Editing a nanobody against a Streptomyces DUF2000 protein

The target is the DUF2000 domain-containing protein from Streptomyces sp. NP160.

Target sequence: MTDDSAPAPLTPPTERPTRVVLVLADDLGPAEAANAAAVLALSAALGPDALGRVGVDAEGRTDGAITRHPVPVLRAGRVELADLHARAAAVAEVRSVAFGEVARRSRTHTAYLEDLRRTPSEADPAVGVLLVGAQNRVRALTKRFALFGS

Starting nanobody, numbered sequentially along the chain: QVQLVESGGGSVQAGGSLRLSCAASGRTFSTYNMAWFRQAPGKERENVAVIFAGNGNTYYAESVKGRFTISRDNAKNTVYLQMNSLKPEDTAVYYCAAQDSRYSGWKYSSWYDYWGQGTQVTVSS

Every structure and effect here comes from comparing computed models, with nothing measured.

Problem: Would editing R to W at position 102 and G to T at position 105 hurt the predicted grip of the incumbent, our best binder so far?

Solution: Yes, predicted binding weakens greatly. In the binder's CDR3, R102 and G105 hydrogen-bond backbone to backbone with target A98 and V94, respectively. The mutant has no reliable placement. Either new side chain might disturb this pairing.

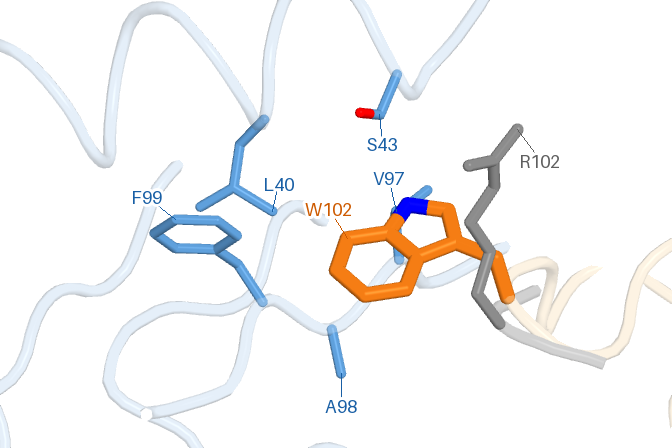
R to W at 102, overlaid on the incumbent's pose near target S43, V97 and A98, with the old side chain gray, the new one orange and target residues blue. Only one of the repeated predictions is pictured each time, with dashes for its possible hydrogen bonds; the text follows the consensus of the predictions, so the two can differ.

Problem: If you tried G to L at position 105 and S to D at position 110, what would you expect for binding?

Solution: A steep predicted decline. Binder G105 pairs with target V94, while S110 only grazes target A8 and P9, and the mutant finds no convincing pose. Both mutants so far replace G105, hinting that space there is tight, though neither isolates that edit.

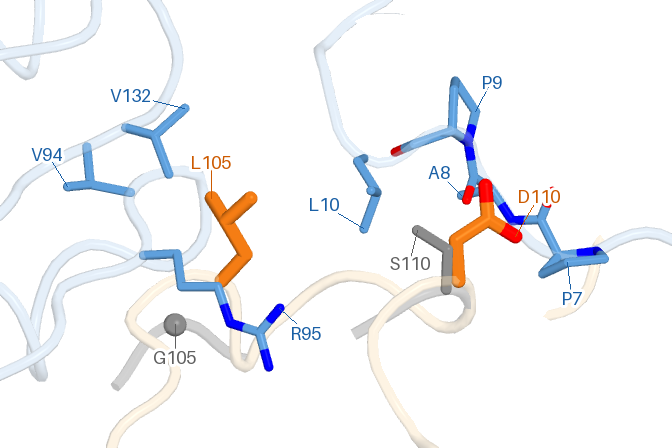
G to L at 105 and S to D at 110, overlaid on the incumbent's pose near target A8, P9 and V94.

Problem: Is the mutant with S to G at position 110 predicted to bind less or more avidly than the incumbent?

Solution: About equally avidly, in the model. The pose shifts, and the glycine brushes target A8 and L10 instead of A8 and P9. The serine hydroxyl apparently contributes little in this arrangement. We keep the incumbent.

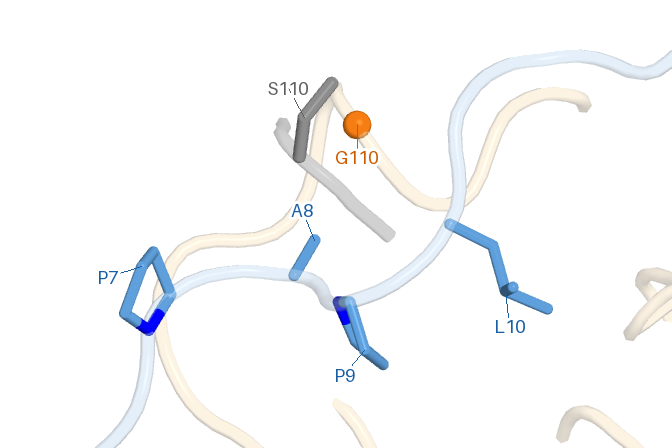
S to G at 110, with target A8, P9 and L10.

Problem: Would F to Y at position 52 hurt the binder's predicted grip?

Solution: No, predicted binding improves. In CDR2, F52 rests against A89 in a target helix. Tyrosine preserves that contact and adds a hydrogen bond to the A89 backbone. Alanine's side chain cannot hydrogen-bond, so reaching its backbone with a hydroxyl plausibly explains the gain. This mutant becomes the incumbent.

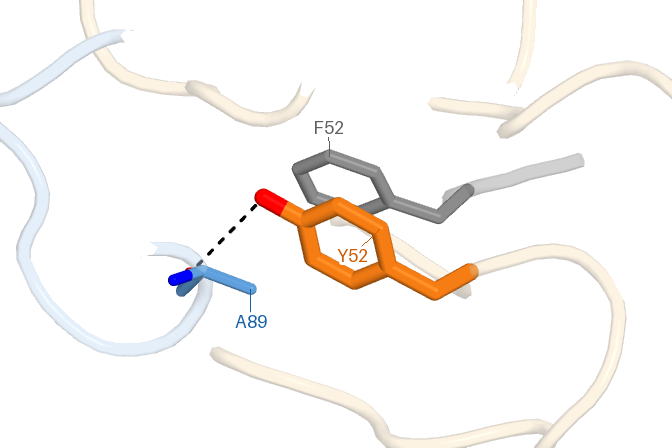
F to Y at 52, beside target A89.

Problem: What would you anticipate from S to D at position 104 together with S to Y at position 110?

Solution: A large decline in predicted binding. Binder S104 lies against target A89 and hydrogen-bonds to both the backbone and side chain of target S96, whereas S110 merely skims target A8. No dependable pose remains. Aspartate may fit poorly where serine donates a hydrogen bond, but the bulky tyrosine could also be responsible.

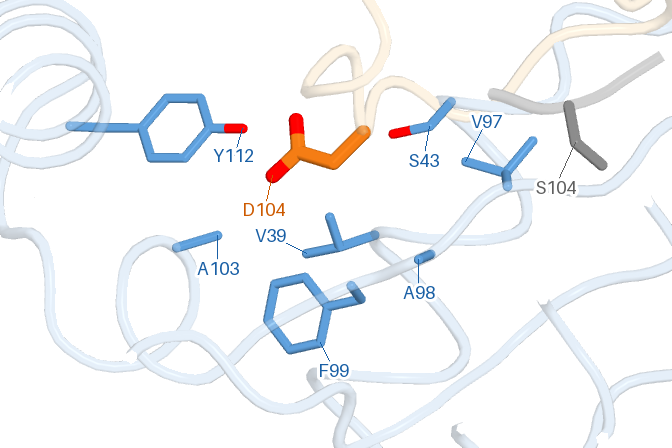
S to D at 104, overlaid on the incumbent's pose near target S43, V97 and A98.

Problem: With K to G at position 107 and Y to R at position 108, should the mutant bind less or more avidly?

Solution: More avidly, by prediction, and in a different pose. Binder K107 gives up its packing and backbone bond with target A92 and its salt bridge with E93, leaving a glycine that hardly meets either. Binder Y108 only grazes target R16 and E93, but R108 lies against E15 and E93, forms salt bridges with both, and hydrogen-bonds to T18 and the R16 backbone.

Arginine's long, positive side chain seems well suited to this acidic patch, although glycine may help the loop rearrange. Both edits carry forward.

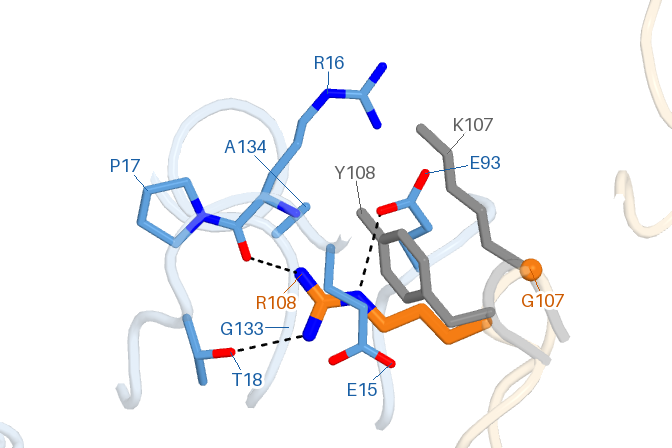
K to G at 107 and Y to R at 108, with the old binder laid onto the new pose near target E15, R16, T18 and E93.

Problem: Would Y to D at position 59 and W to Y at position 106 hurt the predicted grip?

Solution: Yes, modelled binding weakens sharply. Binder Y59, in CDR2, covers target A89 and A90. Binder W106 lies across target A90, V91 and A92 and hydrogen-bonds to the backbones of A89 and E93. The mutant cannot be placed with confidence. Both edits shrink the cover over a nonpolar surface, and either could be the cause.

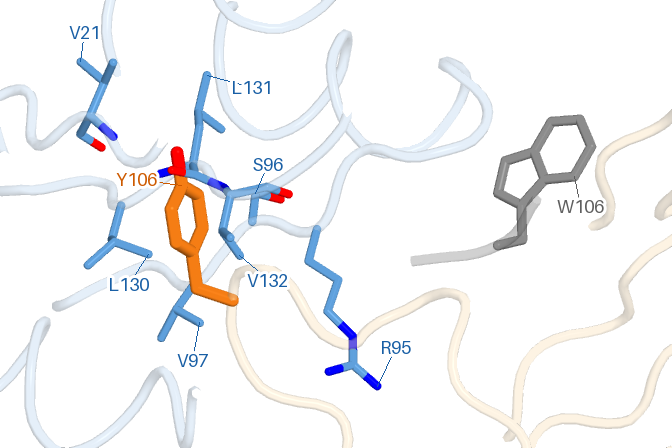
W to Y at 106, overlaid on the incumbent's pose near target R95, S96 and V97.

Problem: If you tried S to Y at position 110 alone, what would you expect?

Solution: A severe predicted decline. In the current pose, binder S110 hydrogen-bonds to target E15, and tyrosine leaves no credible pose. Since glycine is tolerated here in the earlier arrangement, the ring's bulk may matter more than the lost bond.

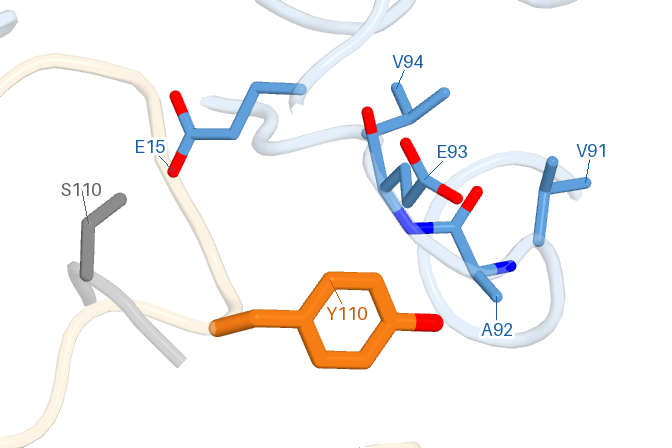
S to Y at 110, overlaid on the incumbent's pose near target E15, A92 and E93.

Problem: Is the mutant with W to Q at position 111 predicted to bind less or more avidly?

Solution: Far less avidly, in the model. Binder W111, in CDR3, rests on target E93, V94 and R95, and the mutant has no trustworthy placement. A broad indole can cover valine and the hydrocarbon stems of charged residues, which a smaller, polar glutamine probably cannot.

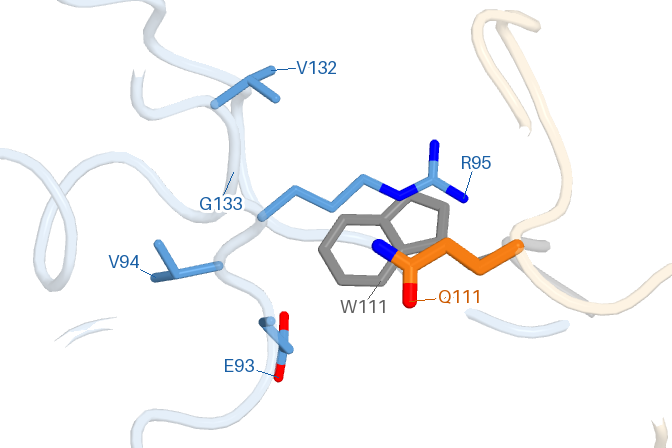
W to Q at 111, overlaid on the incumbent's pose near target E93, V94 and R95.

Problem: Would Y to V at position 59 hurt the predicted grip?

Solution: Yes, predicted binding falls heavily. Binder Y59 sits against target A89 and A90, while the valine mutant settles into no clear pose. Being nonpolar is apparently insufficient, as such small target side chains may need a ring that reaches them.

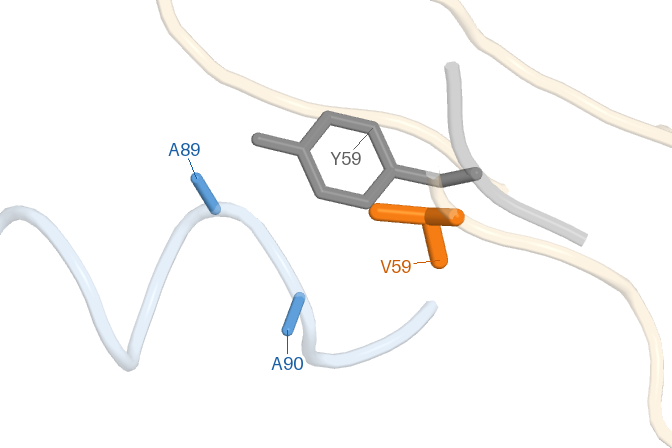
Y to V at 59, with target A89 and A90.

Problem: What would you anticipate from T to N at position 31 together with Q to R at position 99?

Solution: A predicted improvement. Binder position 31, in CDR1, has no lasting target contact before or after. In CDR3, Q99 just brushes target R95, and R99 puts a like charge close to it, which is normally unfavorable. Meanwhile, binder R108 gains packing on target A134 but loses its salt bridge with E15. These contacts do not clearly explain the gain, and neither edit can be singled out. Both join the incumbent.

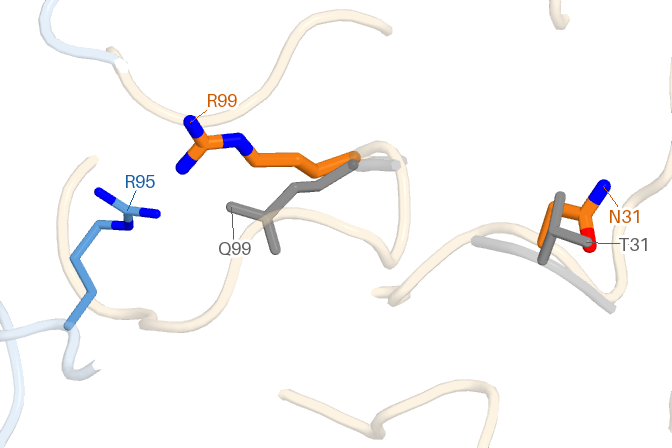
Q to R at 99 and T to N at 31, with target R95.

Problem: With R to Y at position 108, should the mutant bind less or more avidly?

Solution: Much less avidly, by prediction. Binder R108 lies against target E15, E93 and A134, forms a salt bridge with E93, and hydrogen-bonds to T18 and the R16 backbone. Restoring tyrosine leaves no reliable pose. With K107 already gone, this stretch of loop has no positive charge left for E93, which may explain why the original residue no longer serves.

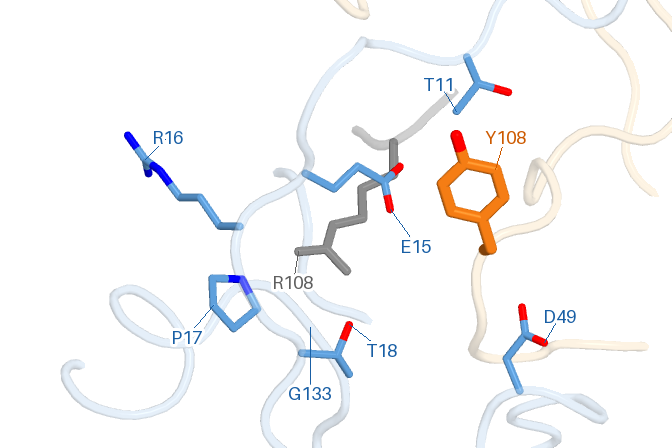
R to Y at 108, overlaid on the incumbent's pose near target E15, R16 and T18.

Problem: Would R to Y at position 108 combined with W to N at position 111 hurt the predicted grip?

Solution: Yes, computed binding weakens greatly, with no convincing pose. The mutant removes both the arginine at the target's acidic patch and the indole over target E93 to R95. The edit at 108 does comparable harm alone, so we cannot judge asparagine separately.

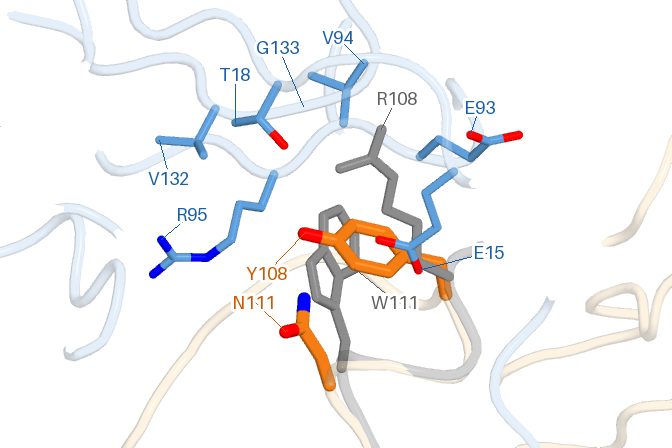
R to Y at 108 and W to N at 111, overlaid on the incumbent's pose near target E15, T18, E93 and R95.

Problem: If you tried G to I at position 54, what would you expect?

Solution: Essentially no predicted change. Neither residue at this CDR2 position stays in contact with the target, so the added hydrocarbon has nothing to bury against there. Binder R108 regains its salt bridge with target E15, without evident benefit. The incumbent stays.

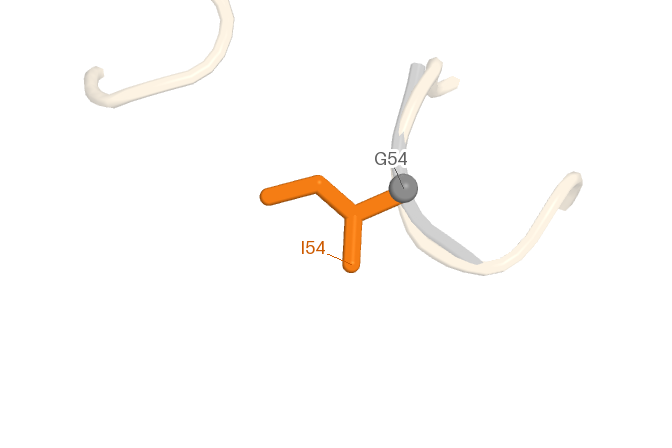
G to I at 54, with no target residue close enough to draw.

Problem: With S to Y at position 104 and W to Q at position 111, should the mutant bind less or more avidly?

Solution: Far less avidly, the model predicts. Binder S104 hydrogen-bonds with target R95 and the S96 backbone, and W111 covers target E93 to R95. The mutant has no dependable placement. Tyrosine might crowd the target strand, but glutamine at 111 is already very damaging alone.

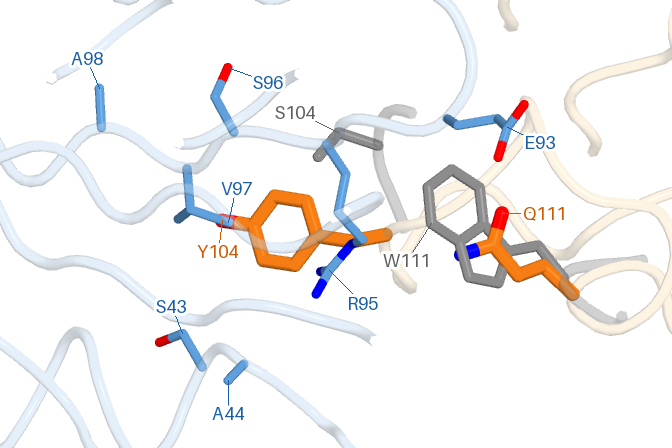
S to Y at 104 and W to Q at 111, overlaid on the incumbent's pose near target E93, R95 and S96.

The best design carries T to N at 31, F to Y at 52, Q to R at 99, K to G at 107 and Y to R at 108. Its predicted binding is far better than the start's, and its interface is modelled with moderate confidence.

Final sequence: QVQLVESGGGSVQAGGSLRLSCAASGRTFSNYNMAWFRQAPGKERENVAVIYAGNGNTYYAESVKGRFTISRDNAKNTVYLQMNSLKPEDTAVYYCAARDSRYSGWGRSSWYDYWGQGTQVTVSS

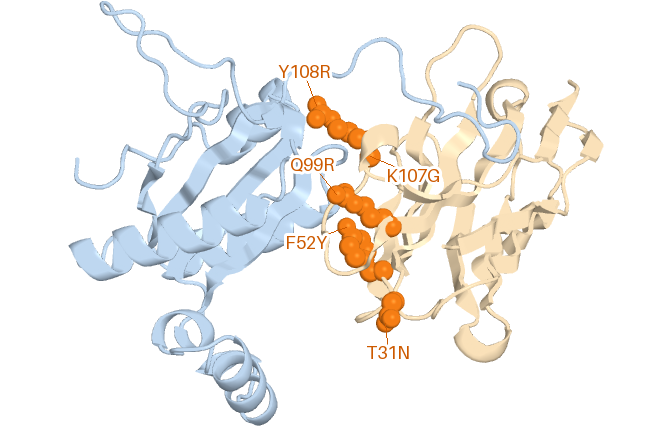
The final complex, with the target pale blue, the binder pale orange and side chains that differ from the start as orange spheres.

What does this target want from a binder? The predictions favor arginine at 108, reaching target E93 and T18, tryptophan at 111 over target E93 to R95, and tyrosine at 59 against target A89 and A90. They disfavor tyrosine, glutamine and valine at those positions, respectively. Position 110, beside target E15, appears to need a small residue such as serine.

Binder W106 on target A89 to E93, S104 along the target strand and G105 seem worth keeping, though each is changed only alongside another edit. Binder Y103 rests on target A45 but is untested. Tyrosine at 52 helps in the earlier pose, yet is not among the final contacts, and the benefit of N31 with R99 remains unexplained. Overall, the predictions favor broad rings on the target's nonpolar surfaces and a positive charge at its acidic patch, while avoiding extra bulk where the binder's serines and G105 sit.